A histidine on a loop of the DnaK suppressor from Psychromonas marks one end of this site, which continues along two helices bearing leucines, glutamines and lysines. Facing it is a three-helix minibinder of 63 residues. All structures and binding outcomes here are computed, with no experiment behind them.

Target: MTHINDEQLKNFQAQLLSSLEKLRNDVSDILLSSSHAGHKLAAKQLQKLSNDQLVELTSKLDVSSLAHKTNEIKSIDASLNDIELGLYGFCSDCEAEISIDKLQENVTTKRCDICEKKYQKQKYNQFKL

Starting binder: SPALLAEAAAASPAEREEERRVIYRTAPIFYEIFFGSGRASRLSREIYEDFMRDANEVLAVLQ

The two are predicted to dock like this:
Amino acid sequence: MTHINDEQLKNFQAQLLSSLEKLRNDVSDILLSSSHAGHKLAAKQLQKLSNDQLVELTSKLDVSSLAHKTNEIKSIDASLNDIELGLYGFCSDCEAEISIDKLQENVTTKRCDICEKKYQKQKYNQFKL
Amino acid sequence: SPALLAEAAAASPAEREEERRVIYRTAPIFYEIFFGSGRASRLSREIYEDFMRDANEVLAVLQ
Repeated sequence: MTHINDEQLKNFQAQLLSSLEKLRNDVSDILLSSSHAGHKLAAKQLQKLSNDQLVELTSKLDVSSLAHKTNEIKSIDASLNDIELGLYGFCSDCEAEISIDKLQENVTTKRCDICEKKYQKQKYNQFKL
Repeated sequence: SPALLAEAAAASPAEREEERRVIYRTAPIFYEIFFGSGRASRLSREIYEDFMRDANEVLAVLQ
């Protein structure tokens, strides 16, 4: 048995899918509001793209307002893939169970508190020299 | 799109150069997305061809 029952898992999945739909619409809105024809033409094709294709497009267009949206889509897609693999709710670094409370606070949580603090410390040390 | 063509026709020389540059940067991204892994499909070709058709119409006005 896992610490997440089937009903809870379906609720998390529904939240992820809803957030993804909103993010896809946000990307479309950003591109349609662009003064550039190339961006507006790209926007016409967005709904036909897979999540992977969308991430590739938004990361390569070099539009600053898309950078955060790209990262959010990556996080949601990773969590959805974890649900399919039976890995959702387990720390990516140490495999410990992530509490339901943490997942309710942030549905894309990938690390337990201990590993998240360790990750942030290691990230900081990379830029400290 | 008639609106995009009208905007292109009204663009200043500097705006035209920037618009060409953005299209030249965007089109290869679409090509790579649909054909870069060797996985071409009828839908992928349709999406790319639709983008390129519209892009070439805009480029013709921008010259």

Each step makes one swap in the best design so far, the incumbent. The first is D50H in binder helix 3, where the aspartate only grazes target Gln45 and Lys48. Following this swap, the binder is predicted to bind less tightly, so Asp50 stays. Histidine grazes the same pair, and the contacts do not explain the drop.

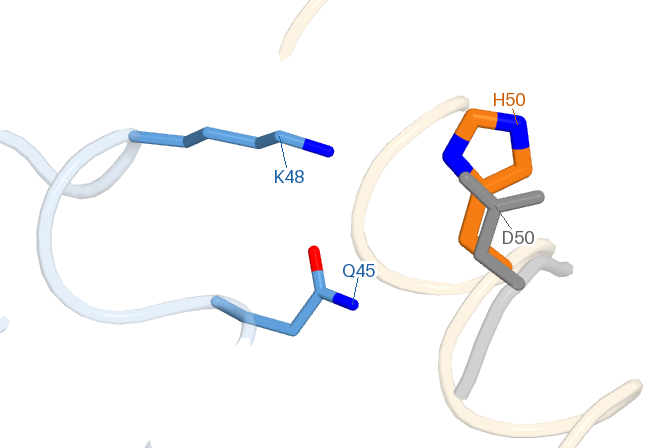
D50H beside target Gln45 and Lys48, with the old side chain gray, the new one orange and target residues blue. Each close-up shows one of several predicted models, with close polar atoms joined by dashes; the text counts only contacts that most of the models share.

E19N changes a helix 2 glutamate that rests against target His36, the loop histidine, and hydrogen-bonds to both it and the backbone of Ala37. Predicted binding is enhanced, and the swap is kept. Asparagine retains only the backbone bond. A shorter, neutral side chain may make that bond at less cost in flexibility and lost hydration.

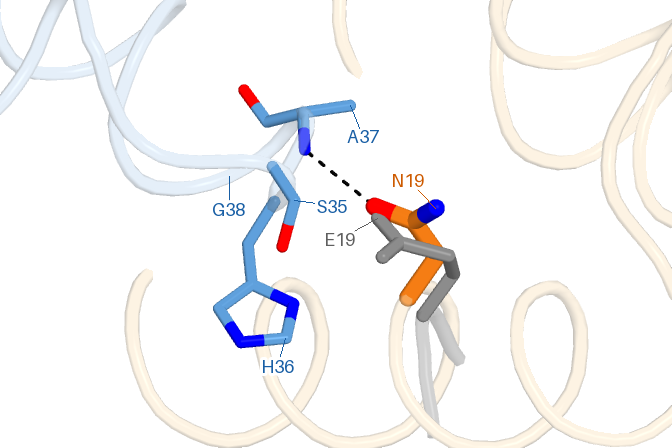
E19N with target Ser35, His36, Ala37 and Gly38.

D54E lengthens a helix 3 acid that lies against target Leu41 and forms a salt bridge with Lys44. Introducing it leaves computed affinity about unchanged, and the incumbent stands. Glutamate makes the same contacts, suggesting that the flexible lysine accommodates either length.

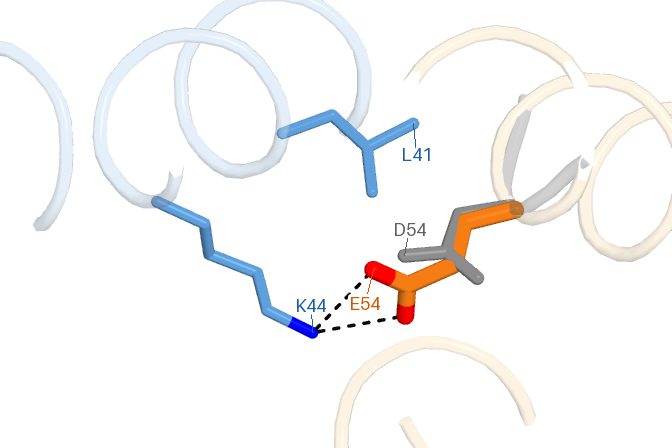
D54E with target Leu41 and Lys44.

S44D replaces a helix 3 serine that just brushes target Gln53. This binder is expected to bind more tightly and becomes the incumbent. Aspartate hydrogen-bonds to Gln53, while binder Thr26 loses contact with target Leu61. A carboxylate is a good acceptor for a glutamine amide, which probably outweighs that loss.

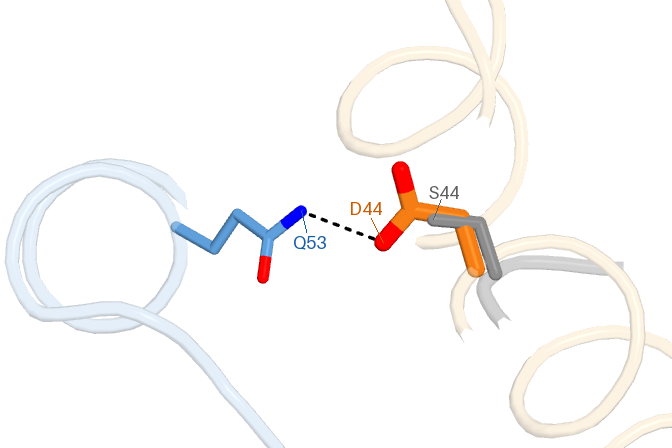
S44D beside target Gln53.

F30T acts on helix 2, where the phenylalanine sits against target Ala42, Gln45 and Leu57. Modelled binding is greatly reduced, and Phe30 stays. Threonine holds no lasting contact, and binder Phe51 leaves target Ala42, although binder Arg25 gains a hydrogen bond to the backbone of target Lys60. The ring likely bridges the two target helices across a gap that a small polar side chain cannot fill.

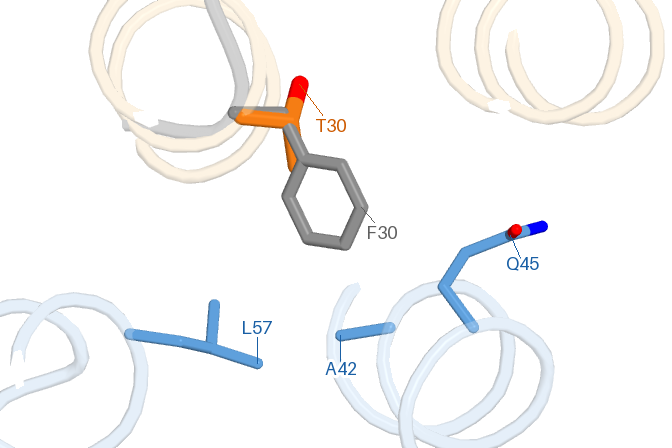
F30T with target Ala42, Gln45 and Leu57.

F51I exchanges the helix 3 ring that covers target Leu41 and Ala42. Introducing it sharply decreases predicted affinity, so it is dropped. Isoleucine meets target Gln45 instead, and binder Val22, Ile29 and Phe30 lose target His39, Leu57 and Gln45, respectively. Hydrophobicity alone seems insufficient: the ring's size and shape may help seat helix 2 as well.

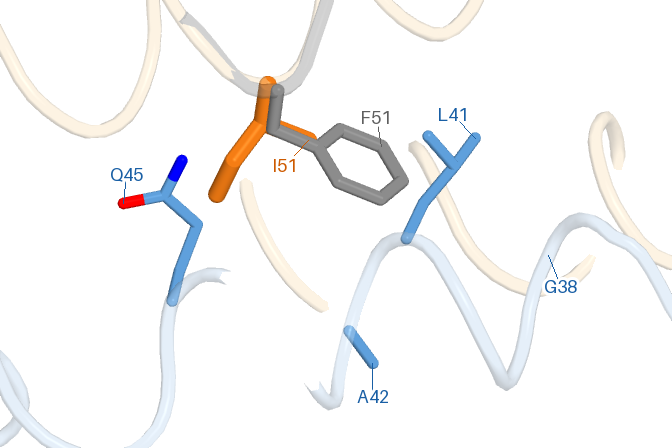
F51I with target Gly38, Leu41, Ala42 and Gln45.

In helix 1, L4K replaces a leucine touching target Ala37, Lys40 and Leu41. The variant is predicted to bind about as tightly as the incumbent and is not kept. Lysine finds no stable partner, and binder Glu7 loses its salt bridge to target Lys40. However, binder Leu5 now leans on target Lys40 and Leu41, which may compensate.

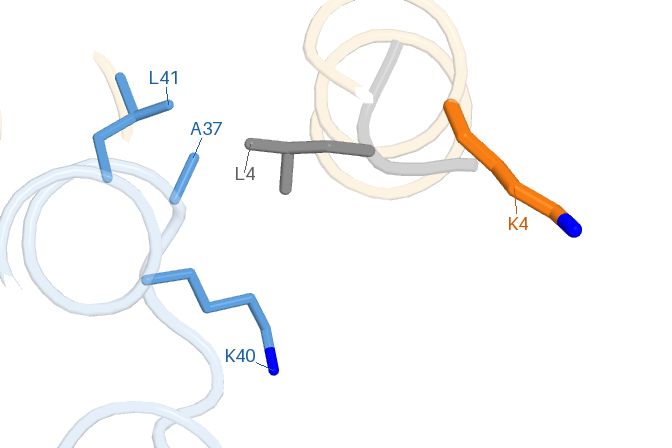
L4K with target Ala37, Lys40 and Leu41.

I47E puts an acid where a helix 3 isoleucine meets target Gln45 and Lys48. Computed binding is reduced, and Ile47 stays. Glutamate lies along Lys48 and forms a salt bridge with it. Meanwhile, binder Phe34 and Asp44 both lose target Gln53, and binder Phe51 trades target Ala42 for Gln45. The ion pair apparently cannot pay for the disturbance around it.

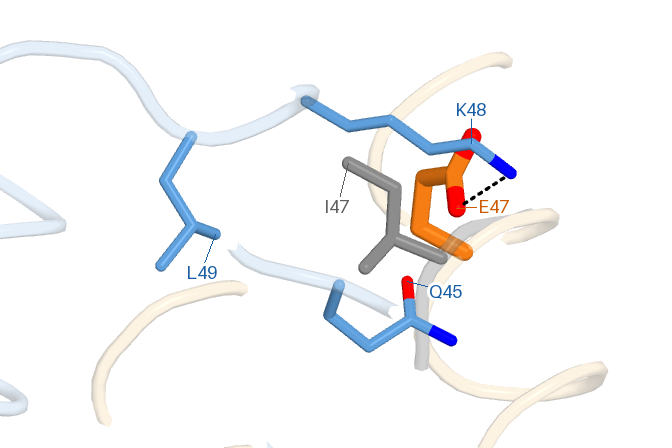
I47E with target Gln45, Lys48 and Leu49.

I33R alters a helix 2 isoleucine nestled against target Gln53, Glu56 and Leu57. Introducing it decreases modelled affinity, and the incumbent holds. Arginine keeps Gln53 and forms a salt bridge with Glu56, but gives up Leu57. Some contacts appear elsewhere, yet binder Ile29, Phe30 and Phe34 lose target Leu61, Leu57 and Leu49, respectively. The original fit over these leucines is probably worth more than the charge pairing.

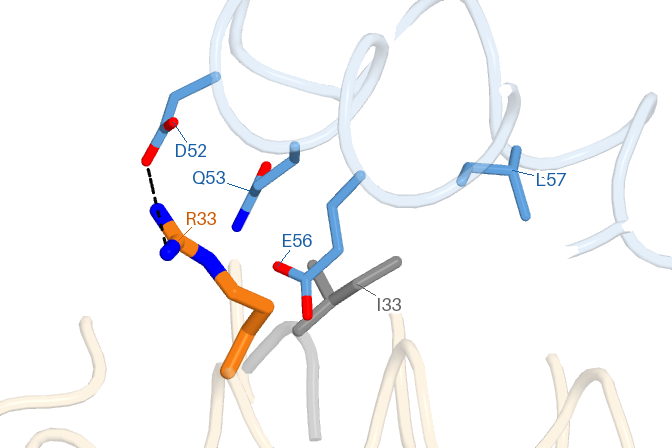
I33R with target Asp52, Gln53, Glu56 and Leu57.

R25H replaces a helix 2 arginine that, in the incumbent, forms a salt bridge with target Asp62. This binder is expected to bind about as tightly, so Arg25 stays. Histidine hydrogen-bonds to the backbone of target Lys60, and binder Thr26 regains target Leu61, plausibly an even trade.

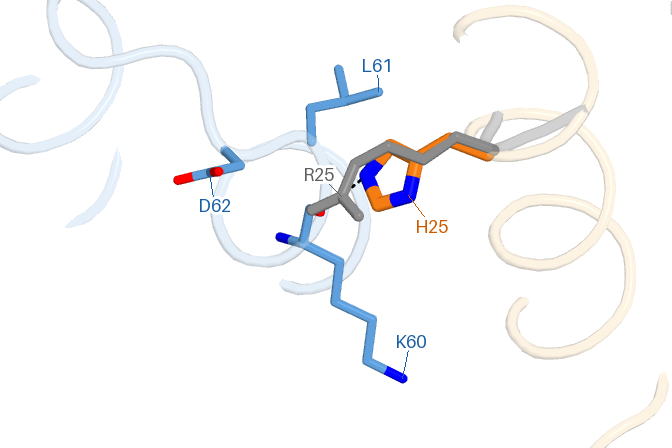
R25H with target Lys60, Leu61 and Asp62.

D44E returns to the binder aspartate that hydrogen-bonds to target Gln53. Predicted binding is essentially unaltered, and Asp44 remains. Glutamate makes the same bond, so either acid seems able to reach a partner that serine scarcely could.

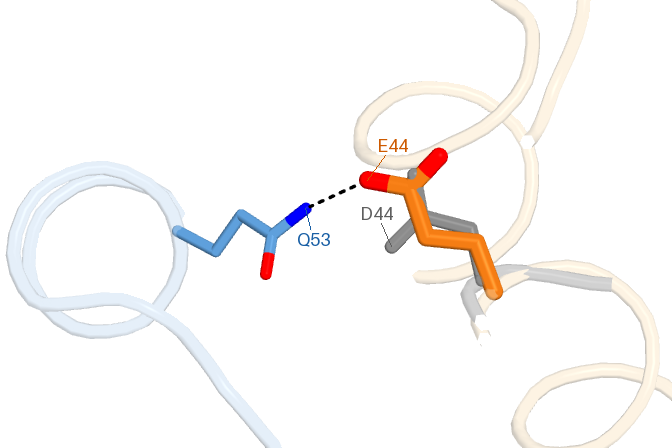
D44E beside target Gln53.

E7D shortens the helix 1 acid paired with target Lys40. Introducing it leaves computed affinity much the same, and Glu7 stays. Aspartate only skims the lysine, while binder Thr26 again meets target Leu61. The salt bridge may be worth little, as is common where water competes, or the regained contact may offset it.

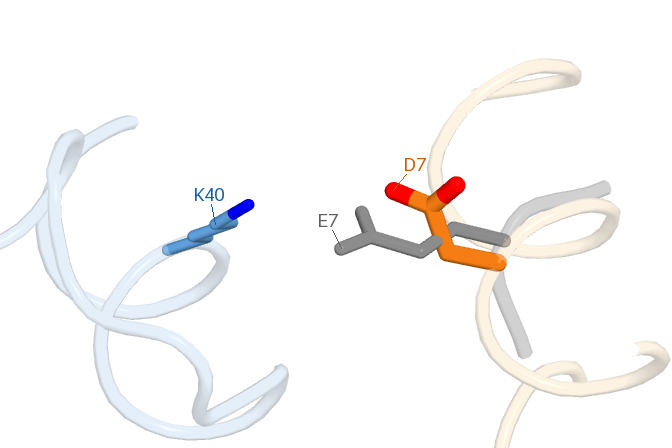
E7D beside target Lys40.

D50T revisits binder Asp50, which in the current incumbent forms a salt bridge with target Lys48. The variant is predicted to bind about equally tightly and is set aside. Threonine gives up the bridge and just brushes target Gln45. The charge thus looks dispensable, and the earlier drop may reflect something particular to histidine, though that swap was made in a different background.

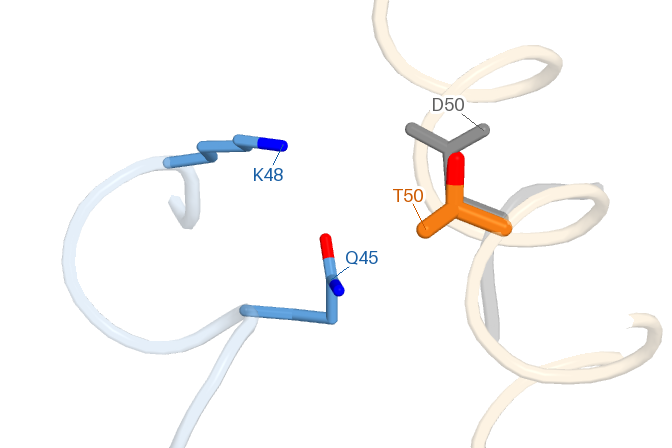
D50T with target Gln45 and Lys48.

I23R changes a helix 2 isoleucine in only glancing contact with target Ala37 and Gly38. Modelled binding is greatly reduced, so Ile23 stays. Arginine finds no lasting partner. Binder Glu7, Asn19 and Val22 gain contacts, but binder Leu4 loses target Ala37 and binder Phe51 loses target Ala42. Perhaps a long, charged side chain has too little room or water here; the contacts alone hardly explain so large a fall.

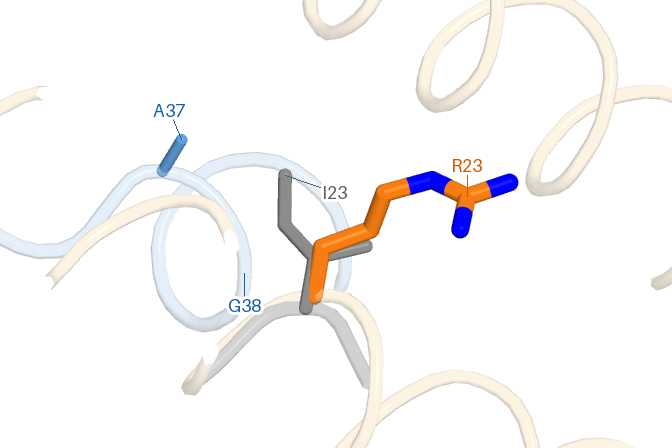
I23R with target Ala37 and Gly38.

E18Q neutralizes a helix 2 glutamate lying against target His36. Introducing it leaves predicted affinity about where it was, and Glu18 remains. Glutamine keeps the contact, and binder Thr26 picks up target Leu61. The histidine contact seems to depend on shape more than charge.

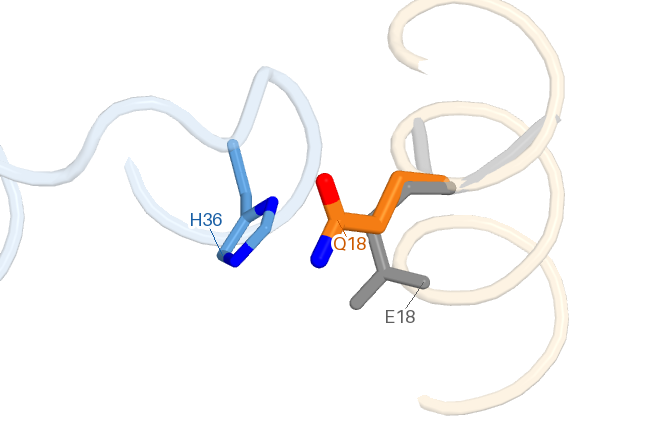
E18Q beside target His36.

P28D replaces a helix 2 proline that has no persistent contact with the target. This binder is expected to bind more tightly and becomes the incumbent. Aspartate has no persistent contact either, but binder Ile23 now settles on target Ala37, and binder Phe30 and Ile47 both reach target Leu49. Proline restricts the backbone and lacks an amide hydrogen, so replacing it may let the helix sit more snugly.

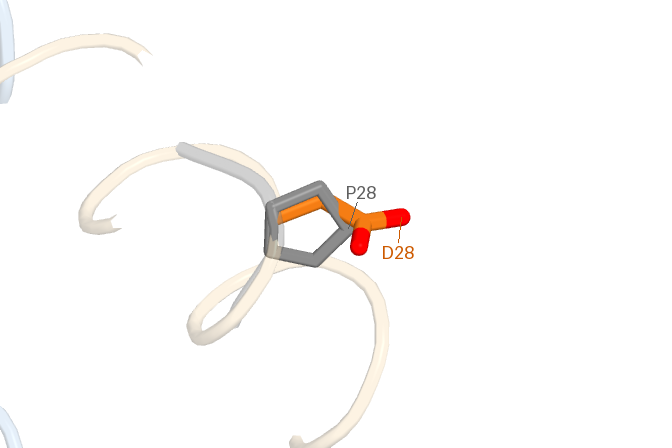
P28D, with no target residue close enough to be drawn.

The best design overall is E19N+S44D+P28D, predicted to bind far better than the start.

Final binder: SPALLAEAAAASPAEREENRRVIYRTADIFYEIFFGSGRASRLDREIYEDFMRDANEVLAVLQ

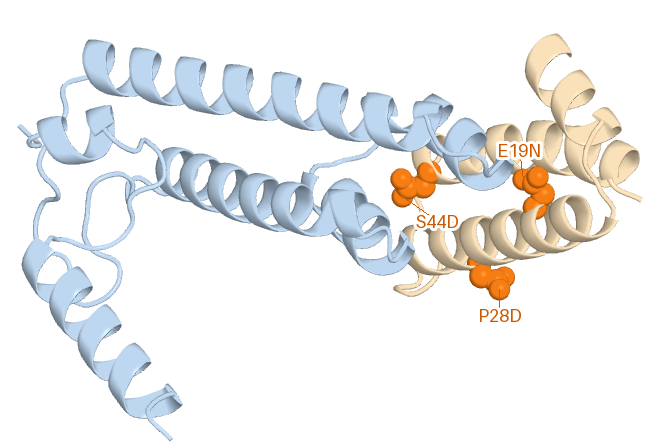
The final complex, with the target pale blue, the binder pale orange and the side chains changed by E19N+S44D+P28D as orange spheres.

For this target, the predictions favor a nonpolar center with large rings at binder positions 30 and 51, covering target Leu41, Ala42, Gln45, Leu49 and Leu57. Isoleucine suits binder positions 33 and 47 beside them, and position 23 against target Ala37. Binder Val22, Ile29 and Phe34 extend this surface, though no swap tests them.

Around the center, the models favor binder Asn19 bonding to the backbone of target Ala37, an acid at binder position 44 for target Gln53, and aspartate over proline at binder position 28. Binder positions 4, 7, 18, 25 and 54 tolerate the swaps tried, and position 50 accepts threonine but fares worse with histidine. The predictions argue against shrinking either central ring or putting charges in place of the three tested isoleucines, even where a new salt bridge forms.